Side-chain swaps in a minibinder against ribosome hibernation promoting factor

The binder covers a surface of bacterial ribosome hibernation promoting factor that has two parts: the exposed face of several strands, and the end of a helix with the loop that follows it. The binder itself is a helical protein of 72 residues. All the structures here, and every gain, loss or tie, come from computation and not from measurement.

Target sequence: MTVHIVARHVKLTKALKDFIQERMDKLQHYFDNIIWAQVVLTVEKKSQGAEIVLHAARQTFQASAKTTDMYSSVDMCAEKIEKQIRKYKEKMKDHRVADEEPSVIQDYSLPPQGEIRFSVIKKVPVAPMTADDAALEMERMGYNFWMFMDQESNKIQVIFKRLDNTYGLLQPVKR

Starting binder: SDEEREELFLQRKLFFVEYLYKQGKIDEARRAFEFVIKLYPKDMIREVIEEFRKDGQFSEEFAKFLEEILNQ

Co-folded model of the target and the binder:
Amino acid sequence: MTVHIVARHVKLTKALKDFIQERMDKLQHYFDNIIWAQVVLTVEKKSQGAEIVLHAARQTFQASAKTTDMYSSVDMCAEKIEKQIRKYKEKMKDHRVADEEPSVIQDYSLPPQGEIRFSVIKKVPVAPMTADDAALEMERMGYNFWMFMDQESNKIQVIFKRLDNTYGLLQPVKR
Amino acid sequence: SDEEREELFLQRKLFFVEYLYKQGKIDEARRAFEFVIKLYPKDMIREVIEEFRKDGQFSEEFAKFLEEILNQ
Repeated sequence: MTVHIVARHVKLTKALKDFIQERMDKLQHYFDNIIWAQVVLTVEKKSQGAEIVLHAARQTFQASAKTTDMYSSVDMCAEKIEKQIRKYKEKMKDHRVADEEPSVIQDYSLPPQGEIRFSVIKKVPVAPMTADDAALEMERMGYNFWMFMDQESNKIQVIFKRLDNTYGLLQPVKR
Repeated sequence: SDEEREELFLQRKLFFVEYLYKQGKIDEARRAFEFVIKLYPKDMIREVIEEFRKDGQFSEEFAKFLEEILNQ
């Protein structure tokens, strides 16, 4: 596993670099075939943020944390990623559970009023383009989906990336 | 920001090219990087290569490999 550190407005001391490397090496113990790790460090006033992305052959694990201490932020990211790795490995090891459709009703813990909470609402401009162009835009920006206006139909469509690195396309139709 | 996200994803794609290169899969690394060139402005790619070279995160050999393809 190659570890890359991106420090923006952050002094990357040898101690901090060694700490990050040690934490990444521990994560590699839990999951074989990690290709690369990207560790992004940011500082805004009193907030010290870390984001860690681990890329494996078919899976990417990602976490972020902001605290008042960079070492704590890195530790929190590493712990979150470790939990994601364990959950992923449990699903892969239990192929009977993965082969069976979870069709039973699972959880009734929804809020009593059934309120849907939107933590992010973003207005995005859409321009006419082809589905091929939308795929390139999605790849360029690193999203796993992209909304665009199809040039031929003048309808909004959504392209998304499948796990096998092929693309899916959602096209509106009348009910 | 969109610029920061774009740069981070450019970096991640270069890390995958680096992986292929270190595995000795030179033809695959070249093809993967040629796709990267389609996605991002050459000036942006060149800046990222230089930053990671200066930081010692990319080897001089790998940086030259990328630059030769970029300047074709």

At the start, the binder's first helix spans both parts of the site. Its early turns meet target Arg140 through Tyr143, and its middle and later turns cross the strands at target His4, Ile35, Trp36 and Gln38. The second helix lies against target Leu136 and Glu139, while the third helix and the loop after it approach target His4. Each variant is built on the incumbent, the best design so far, and compared with it.

1. Arg5Phe and Glu7Phe in the first helix, with Tyr40His in the loop after the second, are predicted to be harmful. In the incumbent, Arg5 hydrogen-bonds to the backbone of target Met141 and Gly142, Glu7 forms a salt bridge with target Arg8, and Tyr40 bonds to the backbone of target Arg140. Phenylalanine cannot supply such polar links, but the variant has no reliable pose, and the loss cannot be assigned to one swap.

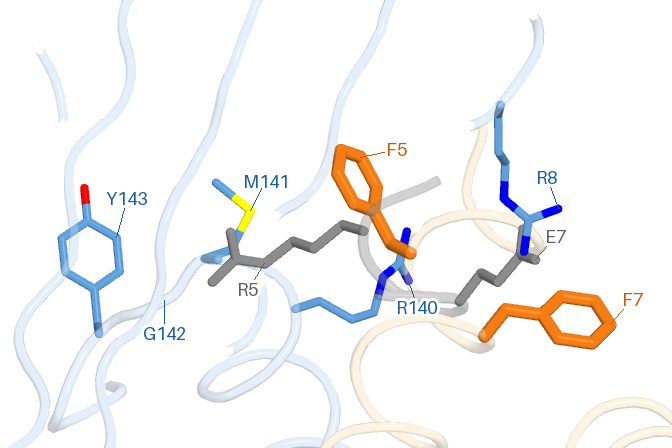
Arg5Phe and Glu7Phe near target Arg8 and Arg140 through Tyr143, with old side chains in gray, new ones in orange and target residues in blue. These views use one predicted model apiece and draw its polar contacts as dashes; only those that persist from model to model count as bonds in the text.

2. Phe9Val, in the first helix, ranks higher. The phenylalanine rests against target Met141 and Gly142. Valine keeps the Gly142 contact, and neighboring binder Leu8 gains one with target Val40. A smaller hydrophobic side chain may let the helix settle more comfortably against the target's loop. This variant becomes the incumbent.

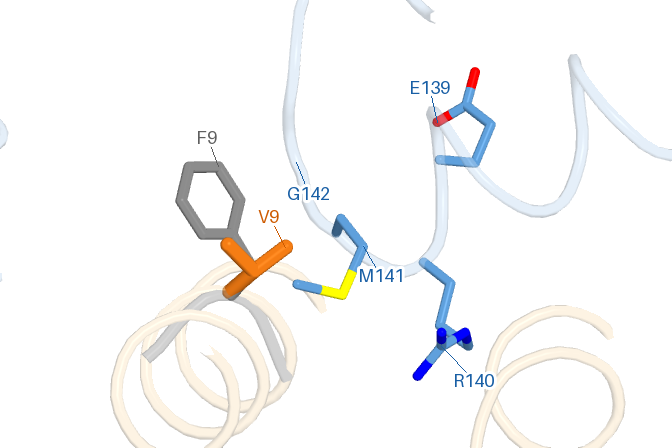
Phe9Val beside target Glu139, Arg140, Met141 and Gly142.

3. With Asp2Glu and Glu18Asp in the first helix and Tyr40Phe in the loop, computed binding goes down sharply. Asp2 normally touches target Met141, and Glu18 hydrogen-bonds to target His4. Shortening Glu18 could put His4 out of reach, and phenylalanine lacks the hydroxyl that Tyr40 offers the backbone of target Arg140. With no dependable model of the complex, both remain guesses.

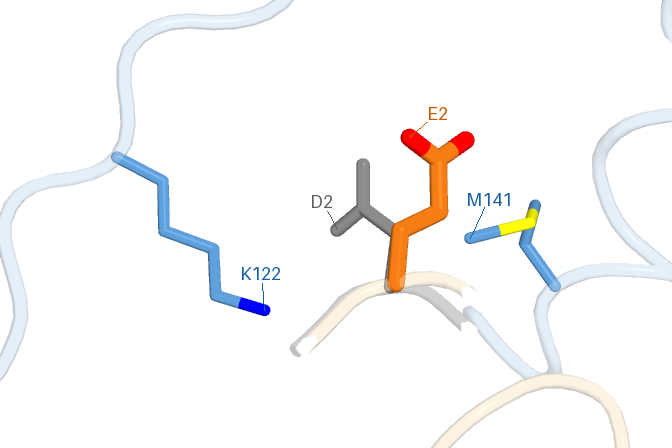
Asp2Glu near target Lys122 and Met141.

4. Arg12Ala and Tyr19Leu in the first helix, plus Gln57Met in the loop after the third, are predicted to diminish binding greatly. In the incumbent, Arg12 lies across target Trp36, Gln38 and Val53 and hydrogen-bonds to Gln38. Tyr19 covers target Ile35, and Gln57 bonds to target His4 and the backbone of Ile5. The swaps remove bulk and polar groups together, and the variant's placement is too uncertain to show which matters most.

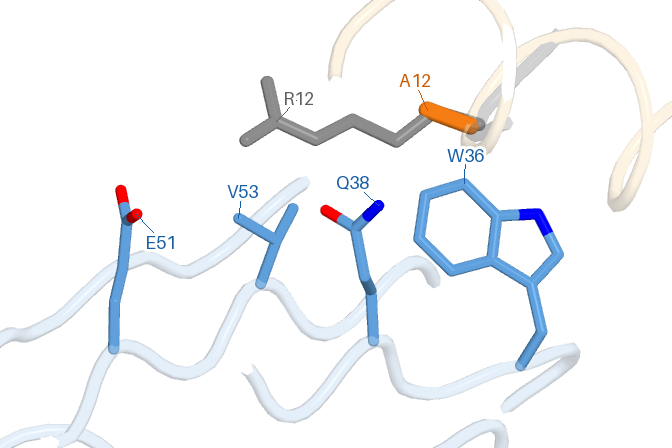
Arg12Ala near target Trp36, Gln38, Glu51 and Val53, with the variant laid onto the earlier design's pose.

5. Phe16Asp, in the first helix, makes the modelled interaction much stronger. In the incumbent, the phenylalanine only grazes target Trp36. Aspartate forms a hydrogen bond with that residue, and binder Lys13 gains packing against target Glu139. Tryptophan is largely hydrophobic, but its ring NH can donate a hydrogen bond, so a small acceptor plausibly serves better here than a loosely placed ring. The swap is carried forward.

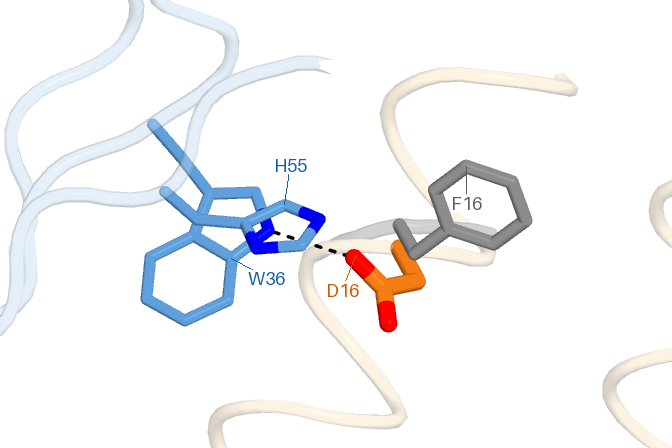
Phe16Asp beside target Trp36 and His55.

6. Asp16Glu, at the same position, ranks lower. Glutamate keeps both the negative charge and the hydrogen bond to target Trp36, so the contacts alone do not explain the drop. The longer, more flexible side chain may pay more to hold the same bond.

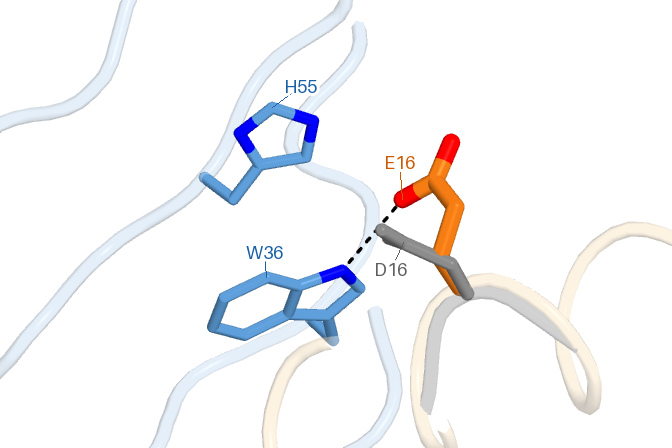
Asp16Glu beside target Trp36 and His55.

7. Computed binding goes down with Asp16Arg. The hydrogen bond to target Trp36 gives way to a glancing contact. Arginine is a donor and cannot stand in for the acceptor. Taken together, the residues tried here suggest that both short reach and the ability to accept a bond matter, and Asp16 stays.

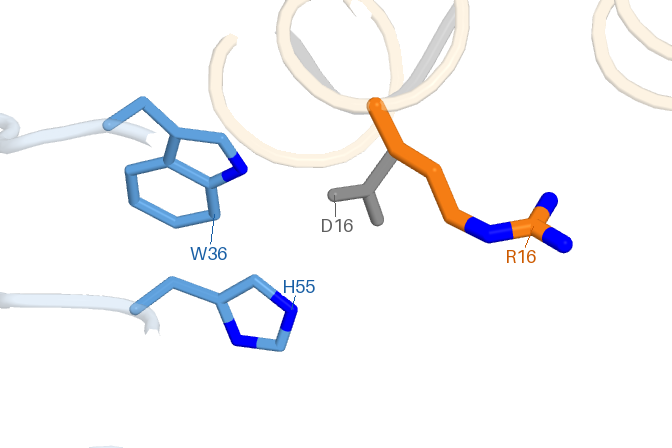
Asp16Arg beside target Trp36 and His55.

8. Phe15Gln, in the first helix, is predicted to be very harmful. The phenylalanine ring lies against target His4, Trp36 and Gln38. Glutamine still touches His4 and Trp36 and adds a hydrogen bond to the backbone of target Ala37, but it leaves Gln38. Elsewhere, binder Glu51 loses a salt bridge with target Arg8, and binder Gln57 loses its bond to His4. The new polar link seems a poor trade for the broad ring.

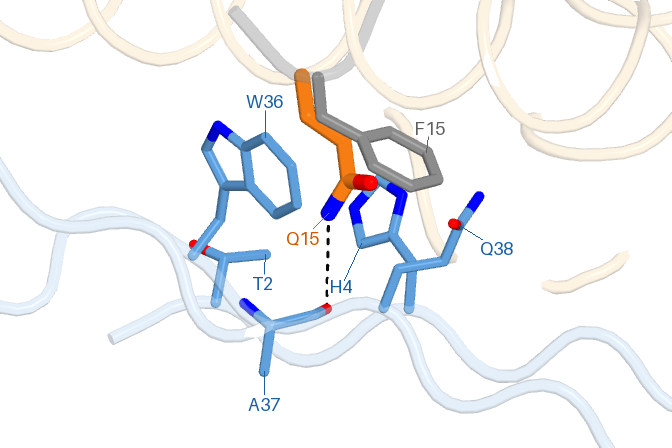
Phe15Gln among target Thr2, His4, Trp36, Ala37 and Gln38.

9. Glu67Asn, in the fourth helix, is predicted to be harmless. Neither side chain makes steady contact with the target, which fits the lack of response to removing the charge. The incumbent is kept.

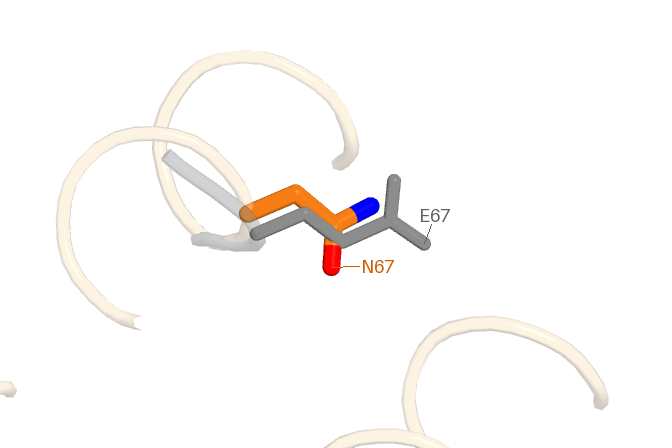
Glu67Asn, with no target residue close enough to be drawn.

10. Pro41Asp, in the loop after the second helix, leaves computed binding about level. Although it is next to binder Tyr40, this position has no lasting target contact as either proline or aspartate. The loop appears to tolerate the added charge and flexibility, but the swap is not adopted here.

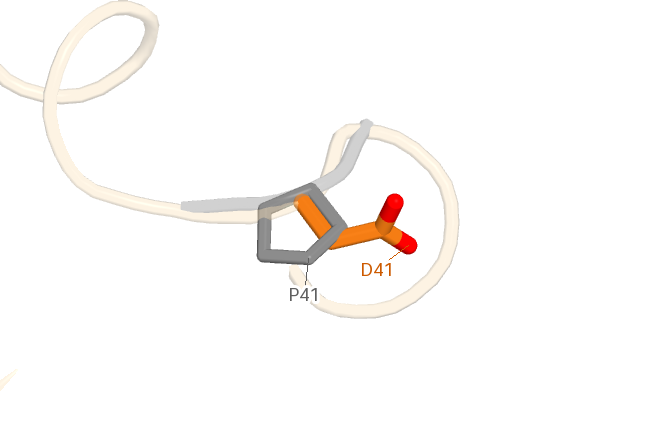
Pro41Asp, with no target residue near enough to appear.

11. Asp2Glu in the first helix, combined with Glu51Asp and Phe52Pro in the third, ranks far lower. Glu2 still touches target Met141, but binder Asp51 loses the salt bridge with target Arg8, and Pro52 gives up the ring's contact with target His4. Binder Glu18 and Phe58 also lose their His4 contacts, and binder Arg53 comes close to the like-charged Arg8. Proline may distort the third helix, though the swaps are not tested apart.

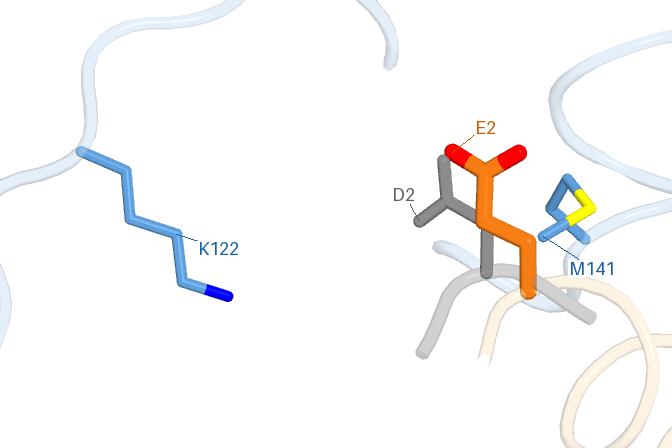
Asp2Glu, with target Lys122 and Met141 nearby.

12. The modelled interaction gets much weaker with Phe15Met, in the first helix. Methionine reaches target His4 and Trp36 but, unlike the ring, misses Gln38. Binder Glu18 and Gln57 both lose their hydrogen bonds to His4. Being hydrophobic is apparently not enough at this position, where a flat, rigid side chain may also help hold the surrounding polar contacts in register.

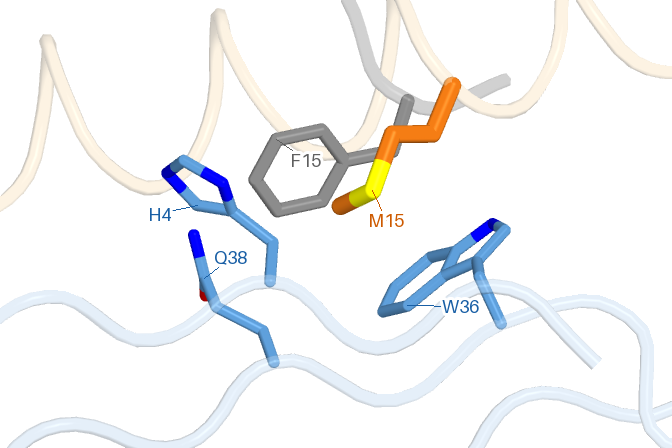
Phe15Met against target His4, Trp36 and Gln38.

13. Phe52Leu, in the third helix, is predicted to diminish binding by a wide margin. Phenylalanine touches target His4, whereas leucine has no steady target contact. Binder Phe58 loses its hold on His4 as well, and a new contact between binder Leu8 and target Val6 does not compensate. The two binder rings probably support each other beside the histidine.

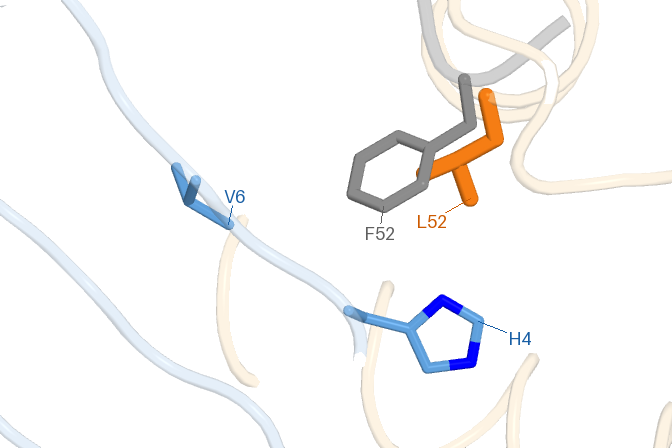
Phe52Leu near target His4 and Val6.

14. Glu7Ile and Leu14Ile in the first helix, together with Pro41Asp in the loop, are predicted to boost binding. Position 7 gives up its salt bridge with target Arg8, and none of the new side chains touches the target steadily, so the contacts do not account for the gain. Pro41Asp was neutral alone, which points toward the isoleucines or the combination without singling out either. All three swaps enter the incumbent.

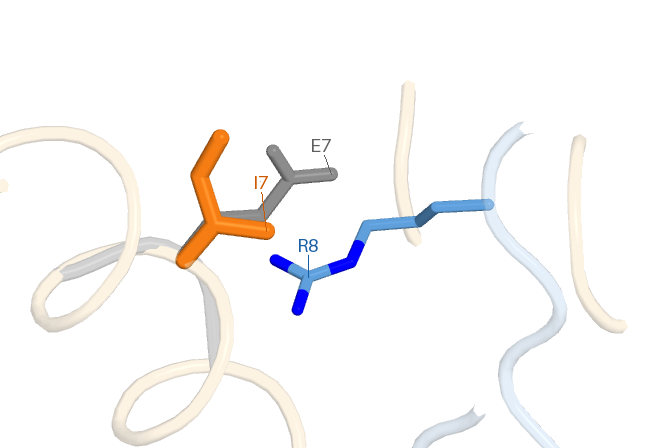
Glu7Ile near target Arg8.

15. For Gln57Val, in the loop after the third helix, computed binding goes down steeply. Glutamine lies against target His4 and hydrogen-bonds to both that residue and the backbone of target Ile5. Valine is shorter, has no polar group and merely brushes His4. Binder Glu18 and Phe58 lose their His4 contacts too, and binder Lys22 loses its bond to target Thr2. Gln57 thus seems to anchor this whole side of the interface.

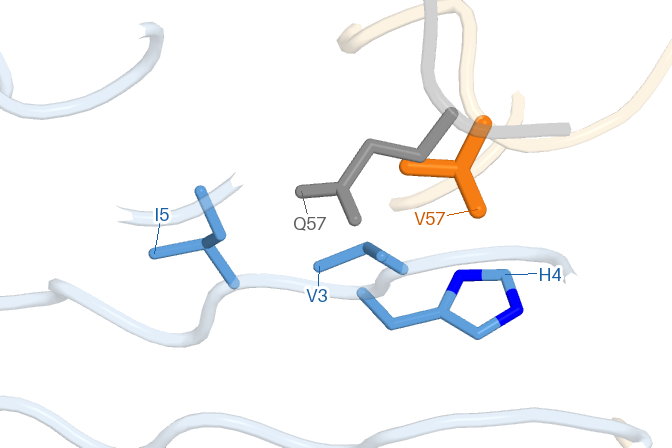
Gln57Val beside target Val3, His4 and Ile5.

16. Leu39Tyr, in the second helix, ranks about the same. Leucine touches target Leu136, Glu139 and Arg140, while tyrosine makes no steady contact. Binder Lys13 and Phe35 also lose packing against Glu139, and binder Lys38 leaves Leu136. The contacts do not explain the tie, although it suggests that this patch counts for less than the strands. Leu39 is retained.

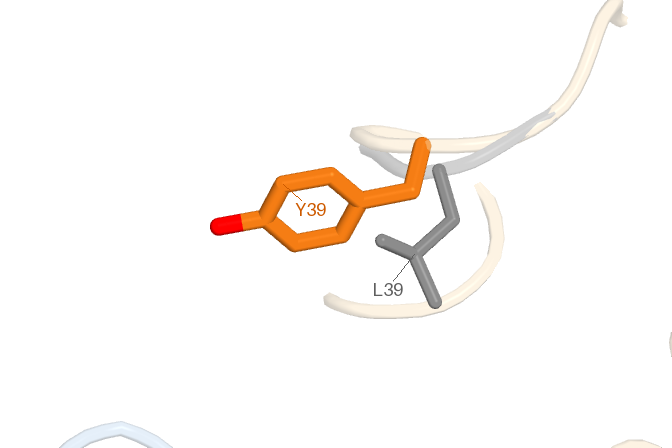
Leu39Tyr, with the old binder laid onto the new pose and no target residue close enough to be drawn.

17. Phe15Ser, in the first helix, weakens the modelled interaction greatly. Of the ring's partners, target His4, Trp36 and Gln38, serine keeps only Trp36. Binder Leu8 picks up contacts with target Val6 and Gln38, but these do not make up the difference. As with glutamine and methionine, the likely problem is failure to cover the full patch.

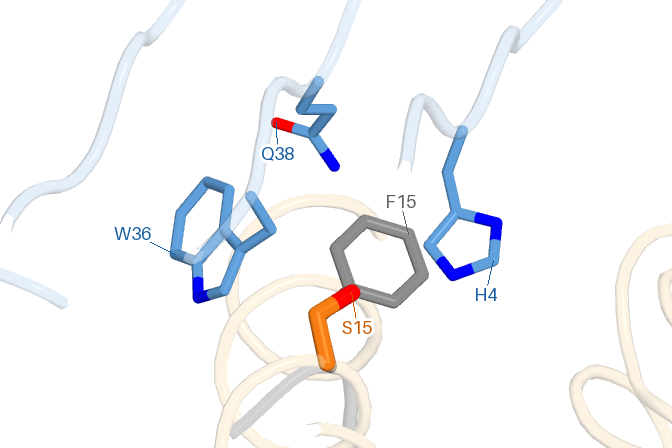
Phe15Ser against target His4, Trp36 and Gln38.

18. Leu8Trp and Phe15Ile in the first helix, with Lys38Tyr in the second, are predicted to be strongly harmful. In the incumbent, Leu8 touches target Val40 and bonds through its backbone to target Gln38, Phe15 spans target His4, Trp36 and Gln38, and binder Lys38 rests on target Leu136. No trustworthy pose emerges for the variant. Losing Phe15 is a reasonable suspect given its other swaps, but the bulky new rings could also contribute.

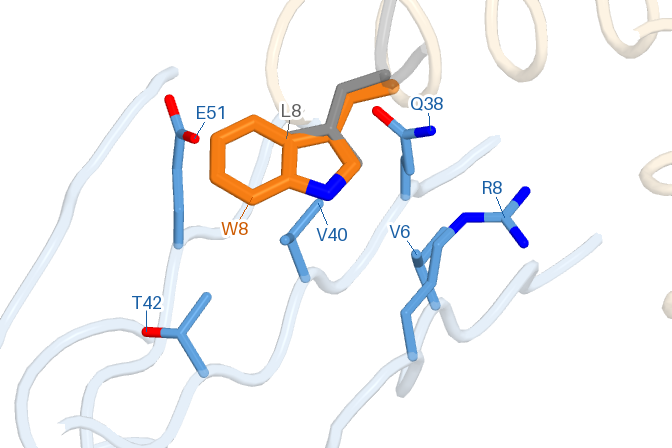
Leu8Trp near target Val6, Arg8, Gln38, Val40, Thr42 and Glu51.

The best design overall is variant 14, which carries Glu7Ile, Phe9Val, Leu14Ile, Phe16Asp and Pro41Asp. It ranks far higher than the start, and its interface is predicted with confidence.

Final binder: SDEEREILVLQRKIFDVEYLYKQGKIDEARRAFEFVIKLYDKDMIREVIEEFRKDGQFSEEFAKFLEEILNQ

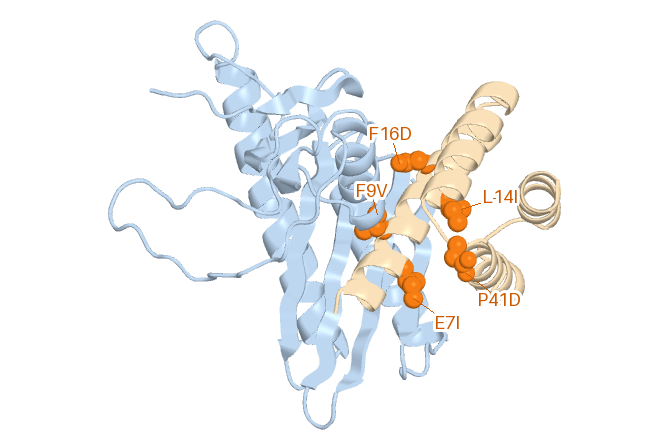
The whole final complex, with the target in pale blue, the binder in pale orange and the side chains that differ from the start as orange spheres.

The predictions favor a binder that covers the target's strands closely, above all around His4, Trp36 and Gln38. Binder position 15 does best with phenylalanine, which spans that patch. Position 52 favors an aromatic ring beside target His4, and position 57 a glutamine that can bond to both His4 and the backbone of Ile5. Position 16 favors a short acceptor, aspartate, for target Trp36. Against the target's loop at Gly142, the compact valine is preferred to phenylalanine at binder position 9.

Binder Arg5, Arg12, Glu18, Tyr19 and Tyr40 keep their contacts in the final model and are sensible to preserve, though they were changed only in groups. There appears to be more freedom at binder positions 39, 41 and 67, and the salt bridge from position 7 is dispensable in the combination that was kept. The predictions argue against replacing the rings at 15 and 52 with nonaromatic side chains, removing the polar group at 57, or putting a long or bulky residue at 16.